# Nanobody substitutions against an AHSA1-like domain

The target is an Activator of Hsp90 ATPase AHSA1-like N-terminal domain-containing protein from Mesangiospermae.

Target sequence: MEEEKKKEGSYRYWVREATADAAPPPQPQKLTNNDVASNAPALGSLWNQAGTWEEKNITKWATDRLKELLVSVGSLQFSSGKAEIIDVNRCVGDAFLVTVRNKKRVGYTYELSLKVQGEWSFEEDTKKVKGSLDIPEFSFGELDDLEVNVKLSEDKELSQQLKQQVRLDMKQFLEPIRLKLGQFEQELKDR

Starting nanobody, numbered sequentially: QVQLQESGGGSVQAGGSLTLSCAASGYTVSKLIMGWFRQAPGKENEGVAAISSDGSETTYADSVKGRFTISRDNAKDTVYLRMNSLKPEDTAIYYCASARVFKGNGAARFYWGQGTQVTVSS

Structure prediction before any mutation:
């Protein structure tokens, strides 16, 4: 257990990648018991305290877990059809933990797109439908304001009346999605 | 992911002016608080100026009030620091920074640029 190893690990997991840059990013100042970002503080207070807390980037876990949870929503039955979330096309963002006064705080922002397919009964026929559920922003603290945009593909054979019904039915995925995203947020907080 | 690119640094005589620019890219840039830090040789980072996401609120370090002005153009996702009446003490590396503050008990996330050198000679 060499002291050089401890210092290297403590500084940047034993790596000096920032020193090769002519203009390295600022180092965080020593942490204090200052309250940061827990209440929307005045702009000056926030800016003077920037970099005074410890952060842990957990984006890899968060991205993987979001994909699992969102696919686990599965299928819904509607009065004239059914649909299923079969994949997560887009899951781009980041997630992190910050420790302030021995209290963990979380943050995340993601763009999501879920691949959906289904079938609807229309005019004595069964029409197959493919599309996506797009969530332009999923961020901490904004789960109640979550919006889902329905986009349809391969819709040349679909009447406008069917398309409208499909969009209304697919919007019903909002609540099951919100529940899984709430589970994600709770799991993030419990780490 | 947010990326910040500074420009406009350089050398100037005391009493002169410079304007720094910082272009931001990434998702949700319009929700970012943006601003500037600086680090002089042998000194700790200090906050210089910041501006709210909609531009309606600004703040300045006491050492630069009245001399520096921060502004933003949200159509270009760019923040500016106009520095007038520059002094040798303003010599530093200036870092653009941005912050996303989440509702409720969420943490803030800060993103940092690579910095641009400002040198003020007497």
């Amino acid at each position: 257990m060499e002291e050089e190893k401890k210092k290297e690990g403590s500084y940047r997991y034993w790596v000096r990648e920032a020193t090769a840059d002519a203009a390295p990013p600022p180092q965080p100042q020593k942490l204090t018991n200052n309250d940061v970002a827990s209440n929307a503080p005045a702009l000056g207070s926030l800016w003077n305290q920037a970099g005074t807390w410890e952060e842990k980037n957990i984006t890899k876990w968060a991205t993987d877990r979001l994909k699992e949870l969102l696919v686990s929503v599965g299928s819904l039955q509607f009065s004239s059809g059914k649909a299923e979330i079969i994949d997560v096309n887009r899951c781009v963002g980041d997630a992190f933990l910050v420790t302030v006064r021995n209290k963990k705080r979380v943050g995340y922002t993601y763009e999501l797109s879920l691949k959906v397919q289904g079938e609807w009964s229309f005019e004595e026929d069964t029409k197959k439908v493919k599309g996506s559920l797009d969530i332009p922003e999923f961020s901490f603290g904004e789960l109640d304001d979550l919006e889902v945009n329905v986009k349809l593909s391969e819709d040349k054979e679909l009447s406008q009346q069917l398309k409208q019904q499909v969009r209304l039915d697919m919007k019903q995925f909002l609540e099951p999605i919100r529940l899984k995203l709430g589970q994600f947020e709770q799991e993030l907080k419990d780490r | 992911q947010v990326q910040l690119q500074e420009s406009g640094g350089g050398s100037v005589q005391a009493g002169g002016s410079l304007t720094l620019s910082c272009a931001a890219s990434g998702y949700t840039v319009s929700k970012l608080i943006m601003g500037w830090f600086r680090q002089a040789p042998g000194k700790e980072n200090e906050g210089v100026a910041a501006i709210s996401s909609d531009g309606s609120e600004t703040t300045y370090a006491d050492s630069v009030k009245g001399r520096f002005t921060i502004s933003r153009d949200n159509a270009k996702d760019t923040v500016y620091l106009r520095m007038n009446s520059l002094k040798p003490e303003d010599t530093a590396i200036y870092y653009c920074a941005s912050a996303r503050v989440f509702k409720g008990n969420g943490a803030a996330r800060f993103y940092w640029g690579q910095g641009t050198q400002v040198t003020v000679s007497s």

All structures and binding effects here come from computation, not measurement.

## Round 1: F102G and G106Q

In the binder's CDR3 loop, Phe102 rests against target Phe96, Gly107, Tyr108, Ser139 and Phe140, while Gly106 grazes target Arg105, Val106 and Phe140. What happens when Phe102 becomes glycine and Gly106 becomes glutamine?

Result: Predicted affinity decreases, so the starting design remains the reference, the best design so far. The variant cannot be placed reliably. Losing the aromatic ring is a plausible cause, but this round does not separate the substitutions.

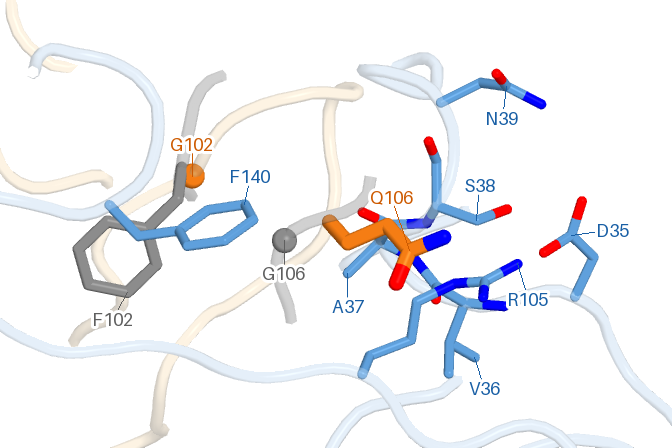
F102G and G106Q on the earlier pose near target Asn39, Arg105 and Phe140, with old side chains gray, new ones orange and target residues blue. Throughout, dashed lines are the polar contacts of just the one model drawn; the text goes by what most predictions agree on, which may be fewer bonds.

## Round 2: F102V

Can valine, hydrophobic but smaller, replace binder Phe102 against target Phe96, Tyr108 and Phe140?

Result: F102V underperforms in silico and is dropped. No dependable pose emerges. Valine probably lacks the reach and flat surface needed to cover this aromatic patch.

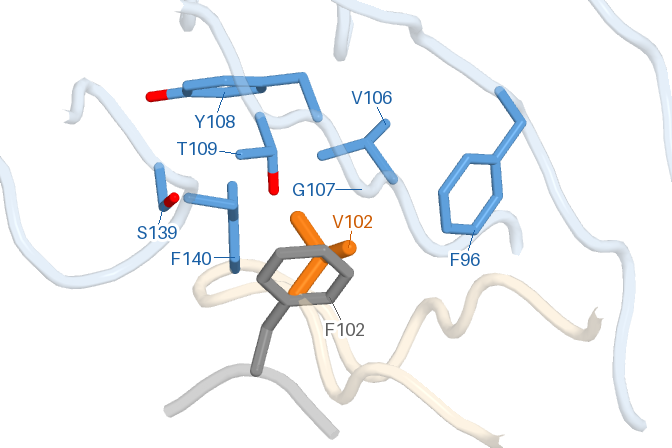
F102V on the earlier pose, beside target Phe96, Tyr108 and Phe140.

## Round 3: G104A

Binder Gly104, in CDR3, has no consistent contact with the target. What does adding a methyl group do?

Result: G104A is predicted to strengthen binding and enters the reference. Ala104 lies against target Phe140, and its backbone hydrogen-bonds to target Asn39. As the pose shifts, binder Asn105 also reaches Phe140 and bonds to the backbone of target Val106, while some contacts elsewhere disappear. Alanine may both add nonpolar surface and steady the loop.

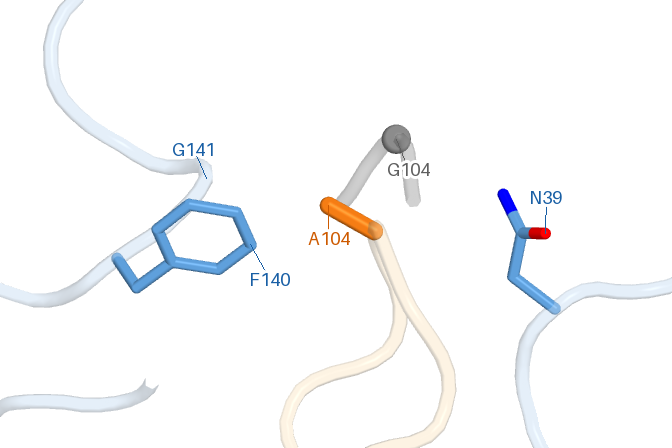
G104A with target Asn39, Phe140 and Gly141.

## Round 4: T28S and F110S

Binder Thr28, in CDR1, touches target Thr109. Binder Phe110, in CDR3, nestles against target Leu46, Trp47 and Ala50. How does serine fare at both positions?

Result: Predicted affinity decreases sharply, and the pair is discarded. The binding mode is uncertain. Removing a large ring from the hydrophobic patch around the target helix seems the likelier cause, though both residues change together.

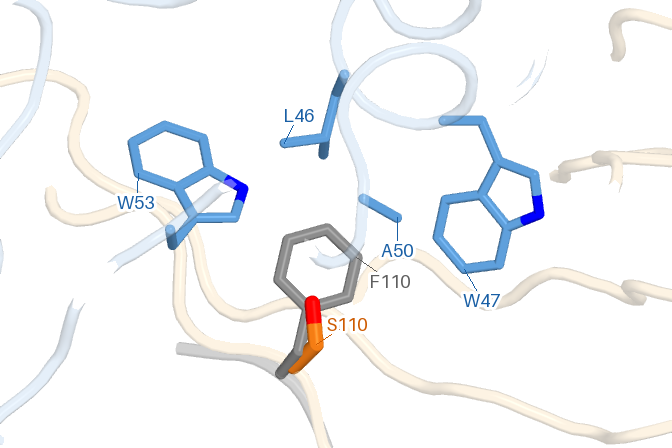
F110S on the earlier pose, facing target Leu46, Trp47, Ala50 and Trp53.

## Round 5: Y27H

Binder Tyr27, in CDR1, lies on target Val92 and Gly93. It hydrogen-bonds to the target backbone at Gly93 and Asp94, and to the Asp94 side chain. What does the shorter histidine do here?

Result: Predicted affinity is about unchanged, and the reference keeps tyrosine. In a shifted pose, His27 leans on target Thr109 and Glu111. These contacts may compensate for the lost hydrogen bonds.

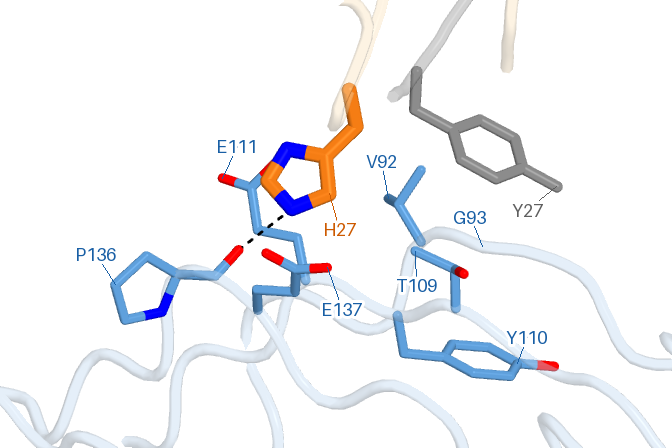
Y27H among target Val92, Gly93, Thr109 and Glu111.

## Round 6: N105S

Binder Asn105, in CDR3, contacts target Arg105 and Phe140. Its backbone hydrogen-bonds to that arginine, and its side chain to the backbone of target Val106. Can serine do the same job?

Result: The variant is inferior by the score, so Asn105 stays. Its placement is unresolved, but serine is probably too short to reproduce the amide's bond to the target strand.

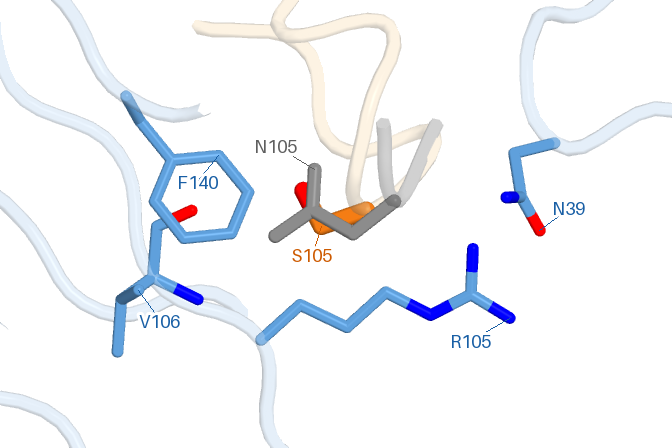
N105S on the earlier pose, near target Arg105, Val106 and Phe140.

## Round 7: G106Y

In the reference, binder Gly106 shares a backbone-to-backbone hydrogen bond with target Asn39. What follows from adding a tyrosine ring?

Result: G106Y is predicted to weaken binding and is set aside. No trustworthy pose is available. The loop may need glycine's backbone freedom, or lack room for a large side chain. Either would also fit G106Q in round 1.

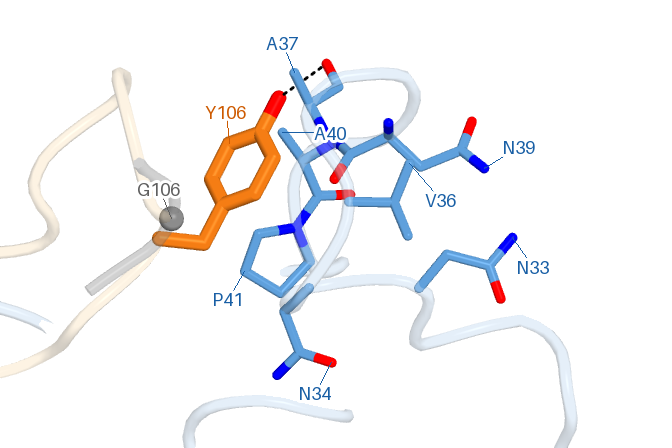
G106Y with target Val36, Ala37, Asn39 and Pro41.

## Round 8: G35Y and N105S

Binder Gly35, in CDR1, only brushes target Trp47, while binder Asn105 bonds to target Arg105 and Val106. What happens when tyrosine at 35 accompanies serine at 105?

Result: The pair underperforms badly in silico and is rejected, with no reliable arrangement on the target. N105S alone costs less against the same reference, so G35Y appears to add harm, perhaps by crowding the space around target Trp47.

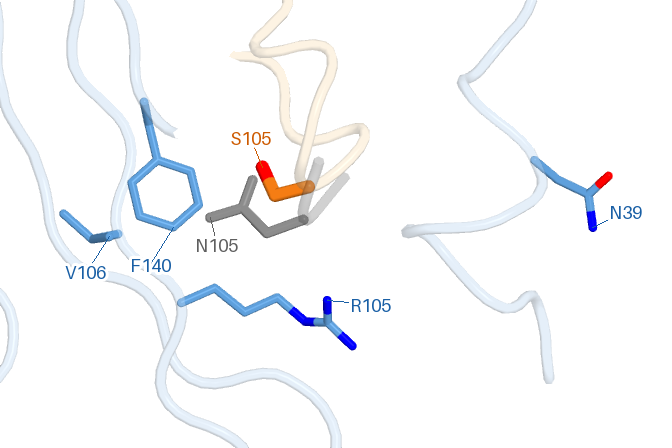
N105S beside target Asn39, Arg105, Val106 and Phe140.

## Round 9: F102Y

Binder Phe102 now covers target Phe96, Gly107, Tyr108 and Phe140. Does a hydroxyl on its ring make a difference?

Result: Predicted affinity increases, and F102Y joins G104A in the reference. Although the pose adjusts, Tyr102 keeps those contacts and adds a hydrogen bond to target Thr109. The site seems to suit an aromatic ring with a polar tip.

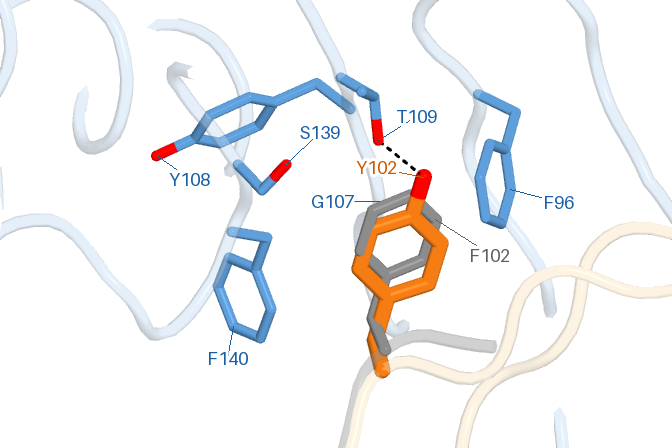
F102Y against target Phe96, Tyr108, Thr109 and Phe140.

## Round 10: Y102D

Binder Tyr102 combines ring packing with its bond to target Thr109. How does aspartate, which can also accept hydrogen bonds, compare?

Result: Y102D is far inferior by the score, and tyrosine stays. The new contacts cannot be assigned with confidence. Like glycine and valine, aspartate lacks the ring, and burying its charge among aromatic residues would probably carry an extra cost.

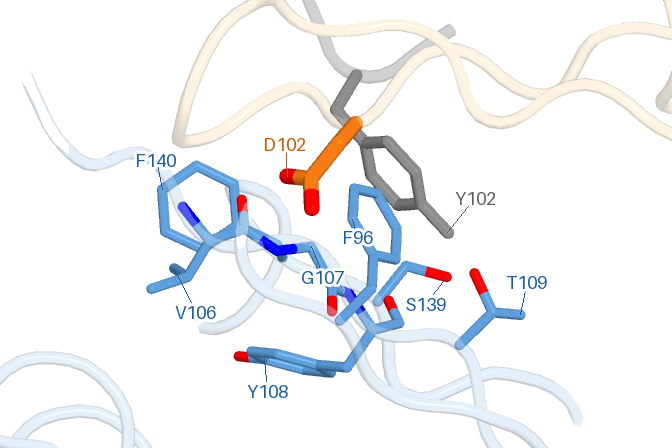
Y102D on the earlier pose, near target Phe96, Thr109 and Phe140.

## Round 11: A104M and A107M

In CDR3, binder Ala104 touches target Phe140 and binder Ala107 touches target Phe96. What do longer, flexible methionines do at these spots?

Result: Together they are predicted to weaken binding, so both alanines remain. Met104 contacts target Phe140 and Gly141, while Met107 leaves Phe96 for target Trp53, Val98 and Arg105. The pose moves, and binder Arg100 loses its salt bridge to target Glu137 and its hydrogen bond to target Ser139. Binder Thr28 and Arg100 gain contacts with target Glu111 and Thr109, respectively. The added bulk may disturb the loop's fit, but neither methionine can be singled out.

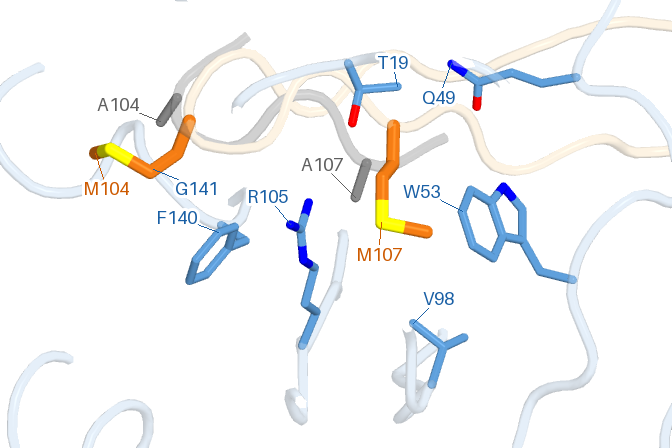
A104M and A107M with target Trp53, Val98, Arg105 and Phe140.

## Round 12: E57A

Binder Glu57, in CDR2, sits against Leu43 on the target helix. What does trimming it to alanine change?

Result: The variant performs about equally in silico, and Glu57 is retained. The pose shifts, leaving Ala57 only just in reach of target Leu43. Neither the charge nor this contact appears to contribute much.

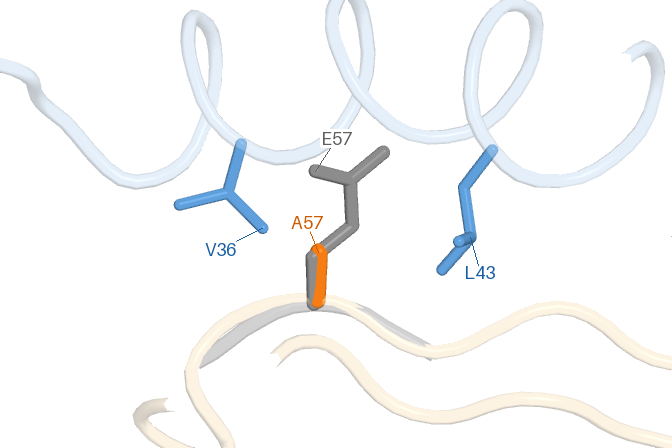
E57A near target Val36 and Leu43, with the old binder laid onto the new pose.

## Round 13: N105F

Binder Asn105 bonds to the target strand at Arg105 and Val106, and also touches target Phe140. How does phenylalanine fare beside that aromatic neighbor?

Result: Predicted affinity decreases steeply, and the reference stands. No convincing pose is found. Phenylalanine cannot supply the side-chain hydrogen bond. Taken with N105S, this suggests that both the length and the polarity of asparagine matter.

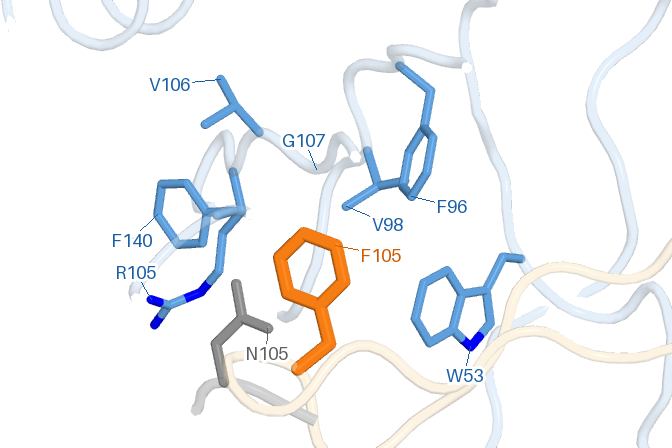
N105F among target Phe96, Arg105, Val106 and Phe140.

## Round 14: M34R and T58I

Binder Met34, in CDR1, makes marginal contact with target Trp47, as does binder Thr58, in CDR2, with target Leu43. What comes of a charged arginine at 34 and a nonpolar isoleucine at 58?

Result: The pair outperforms the reference in silico, and both are carried forward. Each new residue still only skims its target neighbor. In the shifted pose, binder Arg100 settles against target Thr109 and gives up its bonds to target Glu137 and Ser139. These contacts do not explain the gain, and neither substitution can be credited alone.

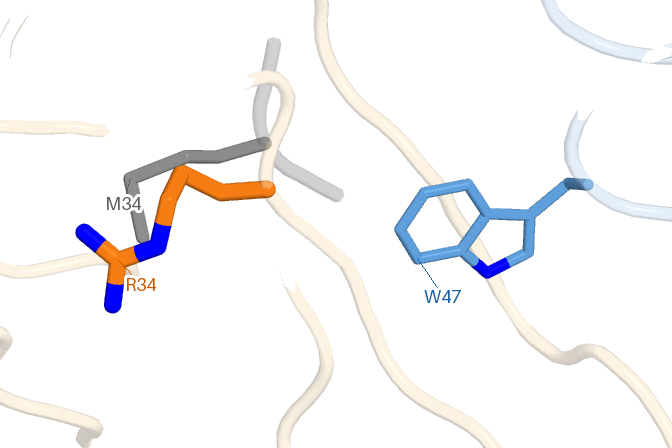
M34R with target Trp47.

## Round 15: A97D

Binder Ala97, at the base of CDR3, presses against target Trp47. What is the effect of a carboxylate here?

Result: A97D underperforms in silico and is not kept. The pose changes, and Asp97 meets target Trp14 instead. The nonpolar face of target Trp47 probably suits a methyl group better than a charge that needs water around it.

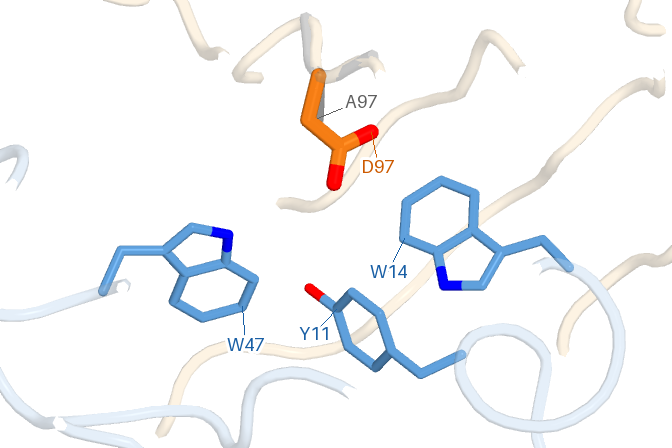
A97D with target Tyr11, Trp14 and Trp47, the old binder laid onto the new pose.

## Round 16: T28S

Binder Thr28 now rests on target Thr109 and Glu137. Serine keeps its hydroxyl but lacks its methyl group. How does this substitution fare alone?

Result: T28S is superior by the score and enters the reference. The pose shifts, and Ser28 hydrogen-bonds to target Glu137, perhaps because its hydroxyl can orient more freely. This points to F110S as the problem in round 4, although the reference has since changed.

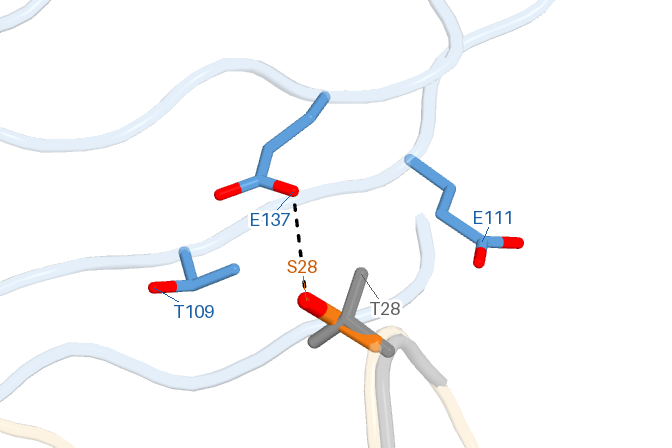
T28S near target Thr109, Glu111 and Glu137.

## The design with T28S, M34R, T58I, F102Y and G104A

This last reference is the best design overall. It far outperforms the starting nanobody in silico, and its interface is predicted with moderate confidence.

Final sequence: QVQLQESGGGSVQAGGSLTLSCAASGYSVSKLIRGWFRQAPGKENEGVAAISSDGSEITYADSVKGRFTISRDNAKDTVYLRMNSLKPEDTAIYYCASARVYKANGAARFYWGQGTQVTVSS

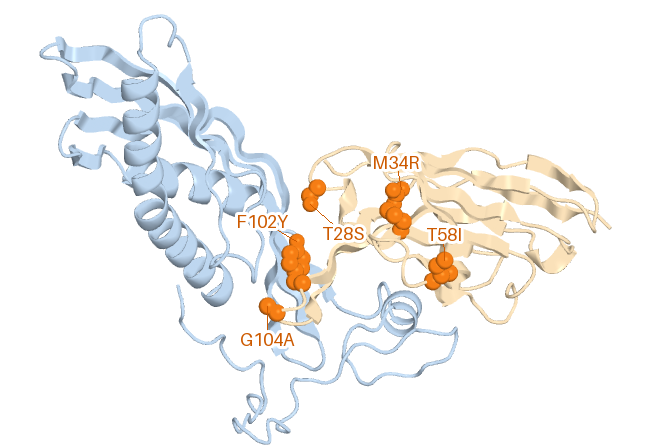
The final complex, with the target pale blue, the binder pale orange and side chains that differ from the start as orange spheres.

## What this target wants from a binder

The predictions favor aromatic cover for two patches. At target Phe96, Tyr108 and Phe140, tyrosine is the best residue tried at binder position 102, adding hydrogen bonds to target Thr109 and the Tyr108 backbone. Around target Trp47, binder Phe110 and the small Ala97 appear worth keeping. Binder Ile33, Phe37 and Ala50 also line that patch but are untested.

Elsewhere in CDR3, the predictions favor compact residues: Ala104 against target Phe140, Asn105 bonding to the target strand, Gly106, and Ala107 against target Phe96. In CDR1, they favor Ser28 facing target Glu137. Binder Arg34 and Ile58 are favored as a pair for unclear reasons, while positions 27 and 57 tolerate histidine and alanine, respectively.

The predictions argue against removing the binder's ring at 102 or, probably, at 110, placing aspartate at 97 or 102, and exchanging Asn105 for serine or phenylalanine. They also disfavor bulk at 106, at 104 and 107 together, and probably at 35.